Minibinder design against an osmotin thaumatin-like protein

The target is an osmotin thaumatin-like protein from Mycenaceae.

Target sequence: MLSSLVFAAVFAAVAHADHRITLHNNCAFAVGMTLSNFPHNGVDYTGPAIPDIPAKSSHDITVPVRWNGRICDRPPNSGCQNDCFGGIAFGEAACSMTEWTFDSANIGGQTDYDISNIQGFSVPQQIIPDGGAGVVTCTSANCPCNQAYRPGDTSGTCGGTGPVDQATRVSGSSGYTVVYCP

Starting binder sequence: EKEVQILGVEDLGDEMRITIRIRDGDRVRDHSATKRKDDDDPDDPFPTNDLNLYRYANRVARRV

Here is the predicted structure of the unmutated complex.
């Protein structure tokens, strides 16, 4: 009797769960975080602001089904302003970020994600989907272009012709971890 | 050569307003434009990430 109820509840929860992003700051300094919703037909995040994340610590955030947005980092001397835009000319002060489209119908309800350094490289970043497939890592402004969009990149290509030449990844994972200073 | 900075994006419901700063040598000016969310032009798609926001911002700057 109890096992039947538990089975039904578990099955229903998996179909429509919100998504967890763990922000793990492995840097030797505190990093501020700003979540910015993209203007689109998805679901906006309306929860609490992300606090500054102390050195060597983590913070979990929960975003809604079909959230489309970004999380930009604010280490010391960050160029990021509200809504993850720089108030300074392109490339003068850096505002690096992770970008997210959860539950996209165009990719079978999966997640698109990437690291973007188009507004400059601020801090090393790594995105790890739960289960460990589809990891992207960028530890410099000159990391491989299939790991992140590089500073000033408006082309979005890595000079190749295949899917492996794209900075954006697709994953069916519900949860993700971002590591700063991996 | 022109440099473009995105100063902000505002969600107007059916449209997005972008405000950009354009640097052309020593001259700097600000410009705003709107784009409808249902615009299906494949040569000017609605931007949903930083790459496509800057592509769109550059297209706006070239027109003004």

All structures and binding outcomes here are predictions from modelled interfaces, not measurements.

Trial 1 introduces T48V, N49K and D50Q into the starting binder, and the predicted complex is far weaker. Binder D50 had formed a salt bridge with target R70 and hydrogen bonds with target E99, S116 and Q119, while binder T48 and N49 only grazed the surface. Disturbing this network may matter, but the variant cannot be placed reliably.

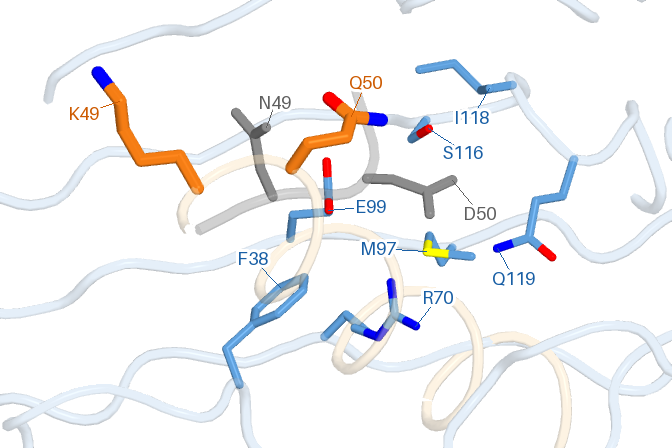
D50Q and N49K laid onto the earlier pose near target R70, E99 and Q119, with old side chains gray, new ones orange and target residues blue. Dashes in these pictures mark polar contacts in a single prediction; the discussion ignores those that don't recur across predictions.

Trial 2 makes Q5F, G8W and F46W in the starting design, which appears to compromise predicted binding severely. Binder Q5 had rested on target A89, G8 had skimmed target F85, and F46 had met target P39. The larger rings may not fit, though there is no dependable pose to check.

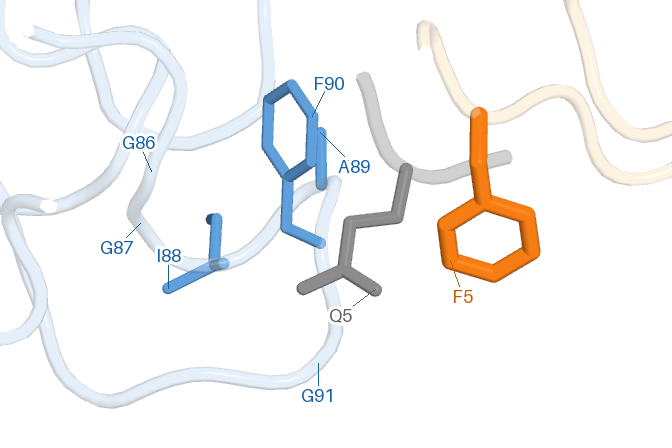
Q5F beside target G87, A89 and F90.

In trial 3, when Q5R and N52Q are applied, modelled contact with the target should strengthen. Binder position 5 leaves target A89 to lie against target F90 and form a salt bridge with target E92. Position 52 has no stable contact before or after, so arginine's reach and positive charge are the likelier explanation, although neither change is tested alone. This design becomes the current lead.

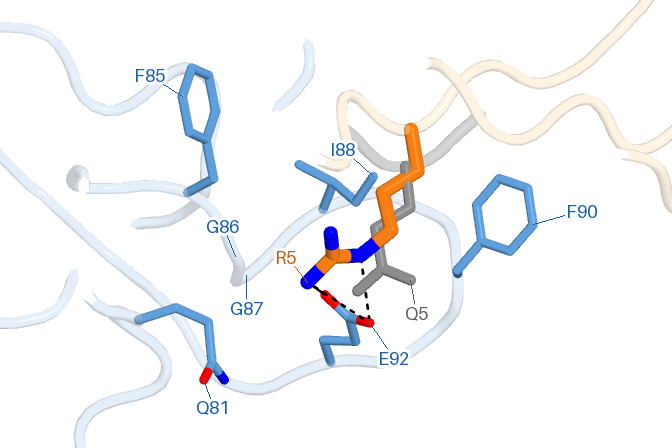
Q5R beside target F90 and E92.

Trial 4 introduces T48F, L51Q and Y54Q into the current lead, and the computed complex is much weaker. Binder T48 had touched target H40, while binder L51 and Y54 both covered target I118 and T154. Polar glutamines probably cover this patch poorly, but the new binding arrangement is uncertain.

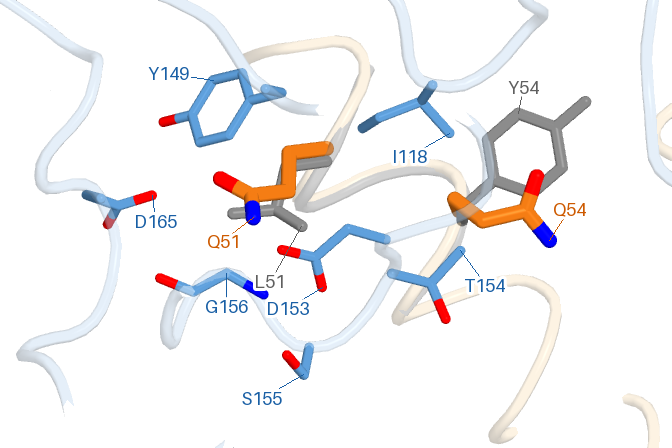
Y54Q and L51Q laid onto the earlier pose near target I118, Y149 and T154.

Trial 5 pairs E3F with Y54L and appears to reduce predicted binding sharply. At binder position 54, leucine keeps target T154 but loses the tyrosine's contacts with target I118 and Q119, plausibly because it is shorter. Binder F3 only brushes target F90, where E3 had made fuller contact.

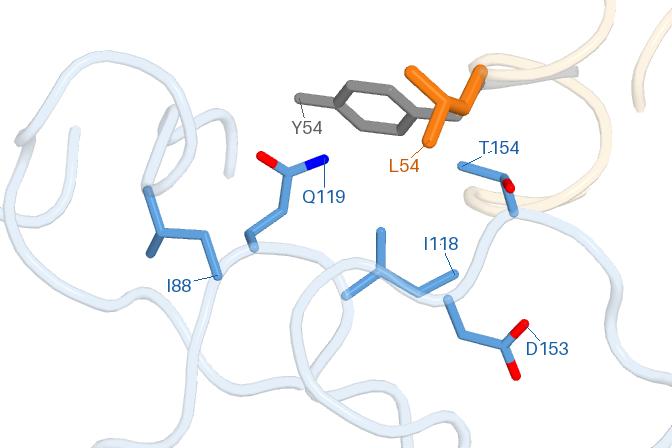
Y54L beside target I118, Q119 and T154.

With V9T, K37N and Y54W applied in trial 6, binding is expected to weaken greatly. Binder V9 had sat on target P39 and F85, K37 on target H40 and N41, and Y54 on target I118, Q119 and T154. Threonine's polarity, asparagine's short reach or tryptophan's bulk could each interfere, and no trustworthy pose separates them.

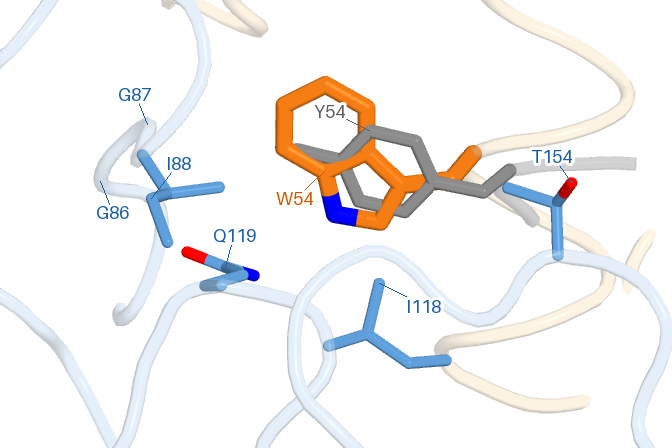
Y54W beside target I118, Q119 and T154.

Trial 7 introduces F46L, P47R and L51F, and the modelled complex is far weaker. Binder R47 gains a salt bridge with target D112, but position 46 loses target P39 and position 51 loses target I118. The binder also shifts, and its M16 leaves target P39. The new charge pair apparently cannot make up for the lost nonpolar packing.

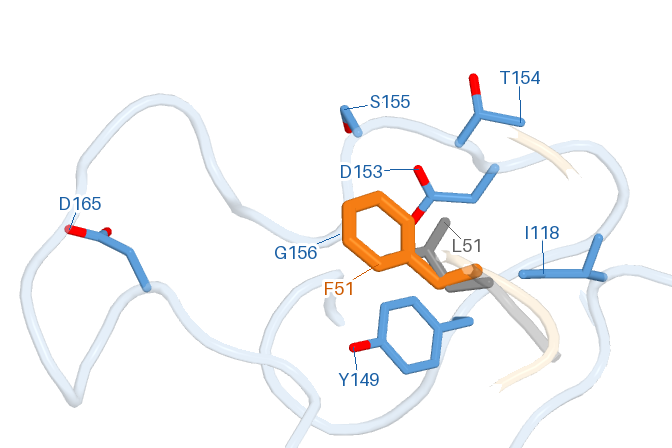
L51F beside target I118, Y149 and T154.

In trial 8, E10D and N49D appear to compromise computed binding heavily. Binder E10 had only grazed target P39, and N49 lay loosely beside residues including target E99 and D114. A new negative charge near those acids may be repelled, though the variant's position is unresolved.

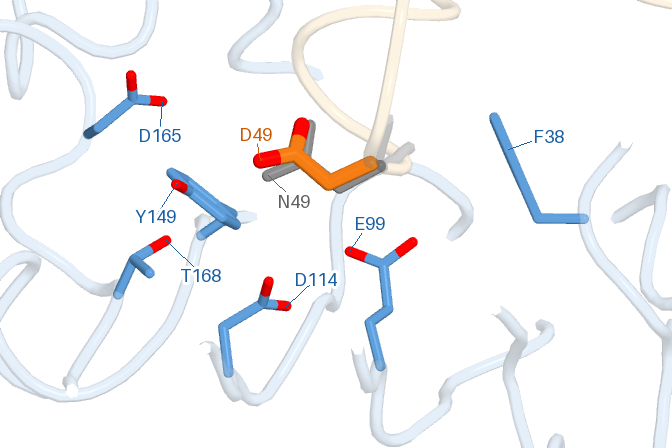
N49D laid onto the earlier pose near target E99, D114 and Y149.

When trial 9 applies E3K, T48I and D50L, contact with the target is predicted to strengthen. Binder position 3 moves from target F90 to A89, and position 48 trades contact with target H40 for a backbone hydrogen bond to target N68. At binder position 50, leucine gives up the salt bridge to target R70 and the hydrogen bond to Q119. It nestles against target F85, M97 and Q119, keeping the backbone hydrogen bond to target E99 without holding a negative charge beside it. Better nonpolar packing and less repulsion may help, but no single change can be credited. All three join R5 and Q52 in the current lead.

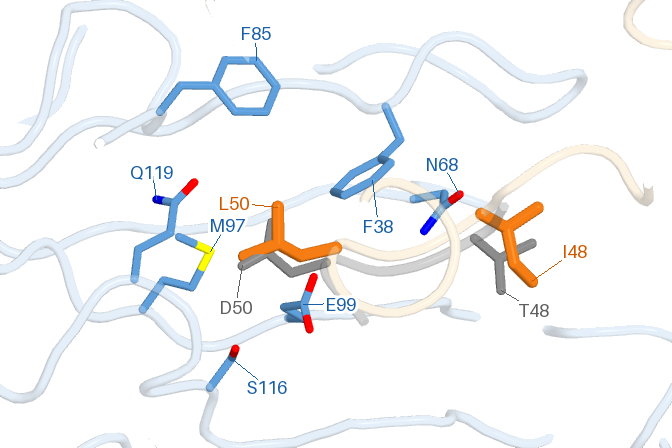
D50L and T48I beside target N68, F85, M97 and E99.

Trial 10 introduces I6V and Y54L, and the predicted complex is much weaker than the current lead's. Binder I6 had leaned on target F85. Binder Y54, besides its packing, had hydrogen-bonded to target Q119 and the backbone of target G86. Both replacements are smaller and leucine has no hydroxyl, which may explain why no reliable pose emerges.

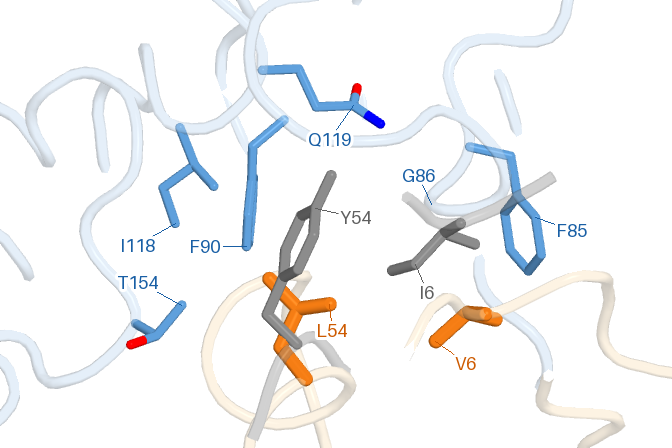
Y54L and I6V beside target F85, G86, I118 and Q119.

Trial 11 combines R5W, L50M and L51S, which appears to cut predicted binding steeply. In a shifted pose, binder W5 touches target A89 and F90 but lacks the salt bridge to E92. Binder M50 lies against target R70 and E99 instead of F85, M97 and Q119, and the small S51 loses nearly all of leucine's packing. Any of these losses could contribute.

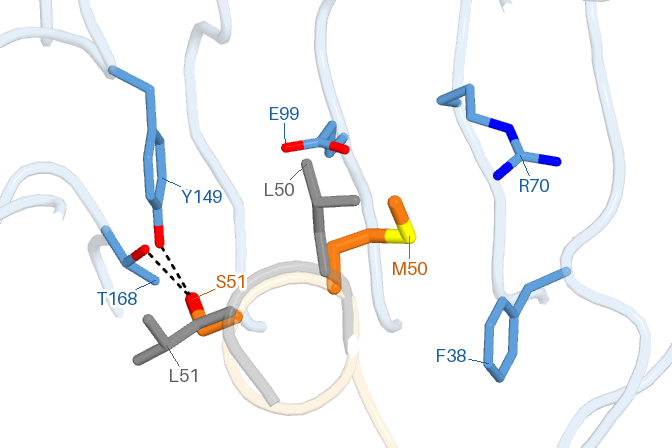
L50M and L51S near target R70, E99 and Y149, with the old binder laid onto the new pose.

With I6V, L7I and L51H applied in trial 12, modelled binding should weaken. Binder V6 still meets target F85, which I7 just brushes. Binder H51 keeps target Y149 and G156 and gains a hydrogen bond to target D165, but loses I118, T154 and S155. Binder Y54 also loses its hydrogen bonds, so the new polar contact seems a poor trade.

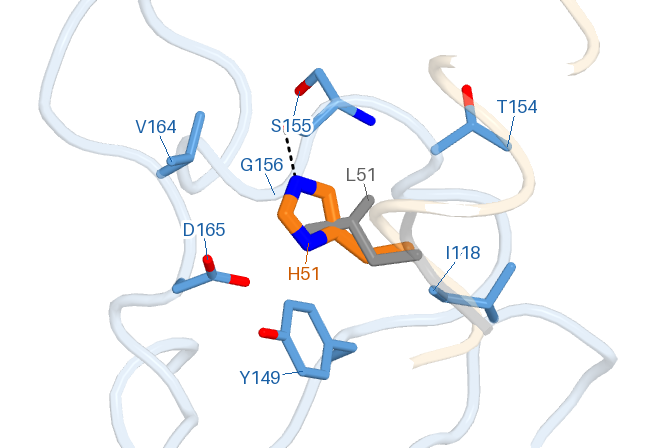
L51H beside target Y149, G156 and D165.

Trial 13 introduces G8P, I22M and L50I, and the computed complex is far weaker. Binder G8 and I22 had made only glancing contacts, whereas L50 sat against target F85, M97 and Q119. Proline may distort the binder's first strand, and isoleucine's branching may suit its helix less well. Without a dependable pose, both remain guesses.

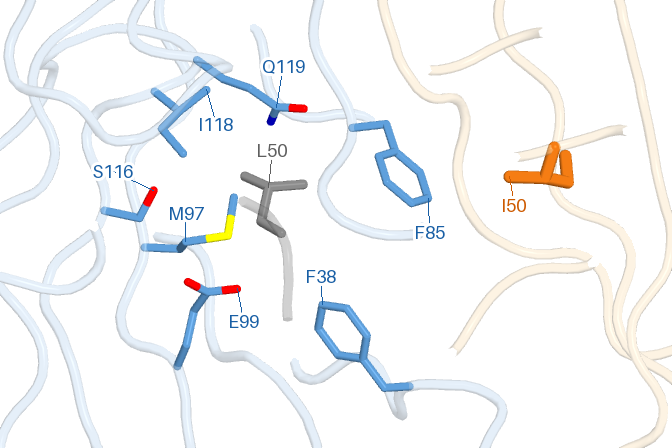
L50I laid onto the earlier pose near target F85, M97 and Q119.

In trial 14, V28E, I48K and N58R appear to compromise predicted binding severely. Binder K48 keeps the backbone hydrogen bond to target N68 and adds contact with target H40, R58 turns a faint contact with target T154 into hydrogen bonds, and position 28 stays marginal. Binder Y54 loses its bond to target G86, but overall the contacts do not explain so large a drop.

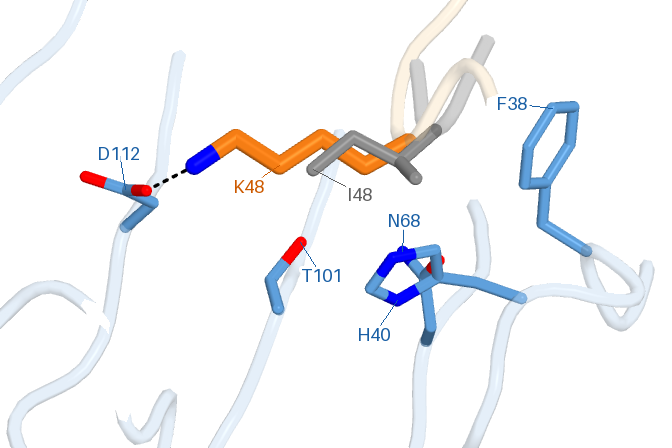
I48K beside target H40 and N68.

When trial 15 applies V4F and L51H, contact with the target is expected to weaken greatly. Binder V4 had only skimmed target F90, while L51 covered target I118, Y149 and T154 through G156. The variant has no settled placement. L51H accompanies a smaller decline in trial 12, so the other changes probably affect the size of the loss.

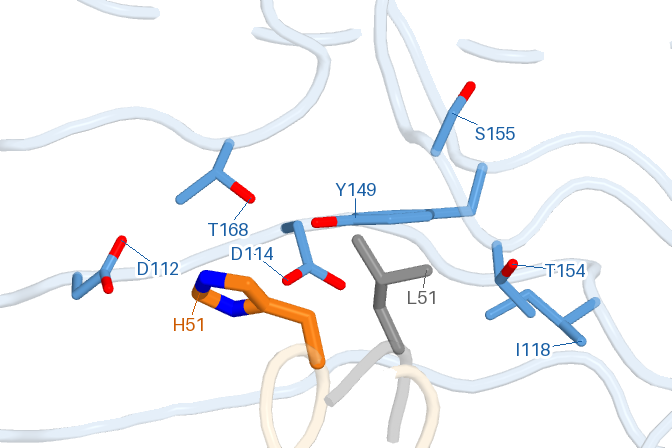
L51H beside target I118, Y149 and T154.

Trial 16 introduces L50A and Y54Q, and the modelled complex is much weaker. Binder L50 and Y54 had together covered target F85, M97, I118, Q119 and T154. Alanine and glutamine offer much less nonpolar surface, a plausible cause, although their own contacts cannot be assigned.

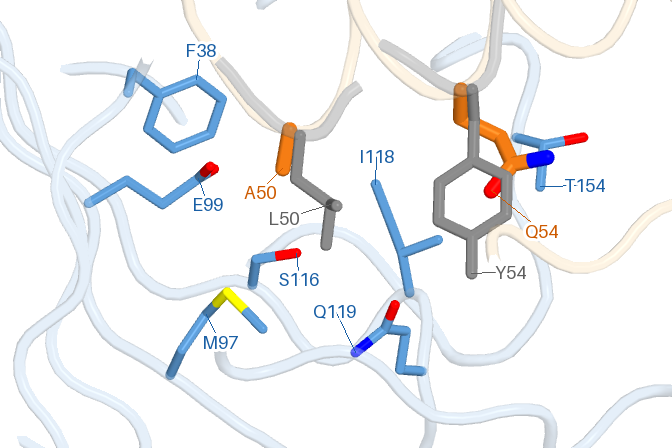
L50A and Y54Q laid onto the earlier pose near target M97, I118 and Q119.

Trial 17 makes R5S and G8K, which appears to lower computed binding sharply. Binder S5 loses arginine's salt bridge to target E92 and only grazes target F90, while K8 finds no lasting partner where glycine had skimmed target F85. Binder I6 also leaves target F85 and binder Y54 loses its hydrogen bonds, suggesting a disturbance beyond the changed sites.

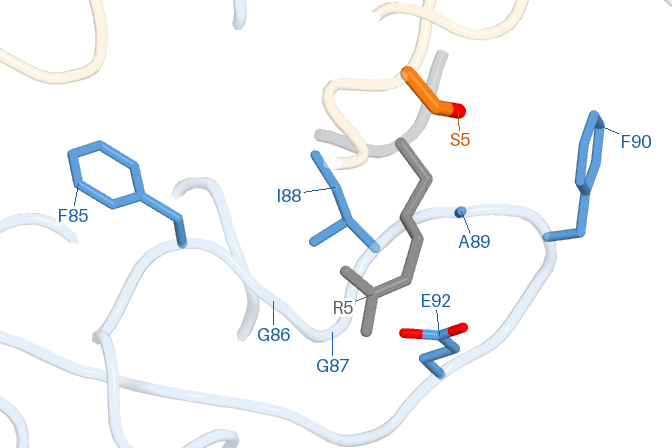
R5S beside target F85, F90 and E92.

The best design overall is that of trial 9, carrying E3K, Q5R, T48I, D50L and N52Q, and it is predicted to bind far better than the starting design.

Final binder sequence: EKKVRILGVEDLGDEMRITIRIRDGDRVRDHSATKRKDDDDPDDPFPINLLQLYRYANRVARRV

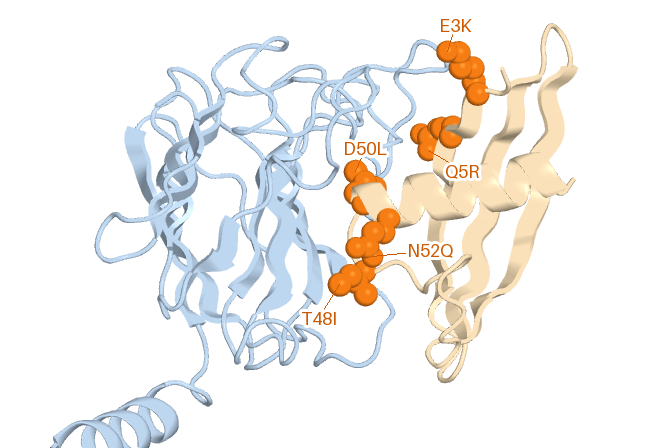
The whole final complex, with the target pale blue, the binder pale orange and side chains that differ from the start as orange spheres.

The predictions favor a largely nonpolar face on the binder's helix. This means leucine at 50 against target F85, M97 and Q119, leucine at 51 against target I118, Y149 and T154 through G156, and tyrosine at 54, which both covers target I118 and hydrogen-bonds to target G86 and Q119. On the binder's first strand, they favor a long, positive side chain at 5 that can lie along target F90 and reach E92. Binder I6, V9 and L53 add nonpolar contact with target F85, binder V9, M16 and F46 do the same at target P39, and binder I48 makes a backbone hydrogen bond to target N68.

Because every trial combines changes, what to avoid at any one position is an inference. The predictions disfavor every tested design that replaces binder L51 or Y54, whether with a smaller, larger or more polar residue. They also disfavor those that replace G8, give up R5 or L50, or put a charge at 49. Added salt bridges or hydrogen bonds do not rescue predicted binding in the designs where position 51 loses its packing against target I118.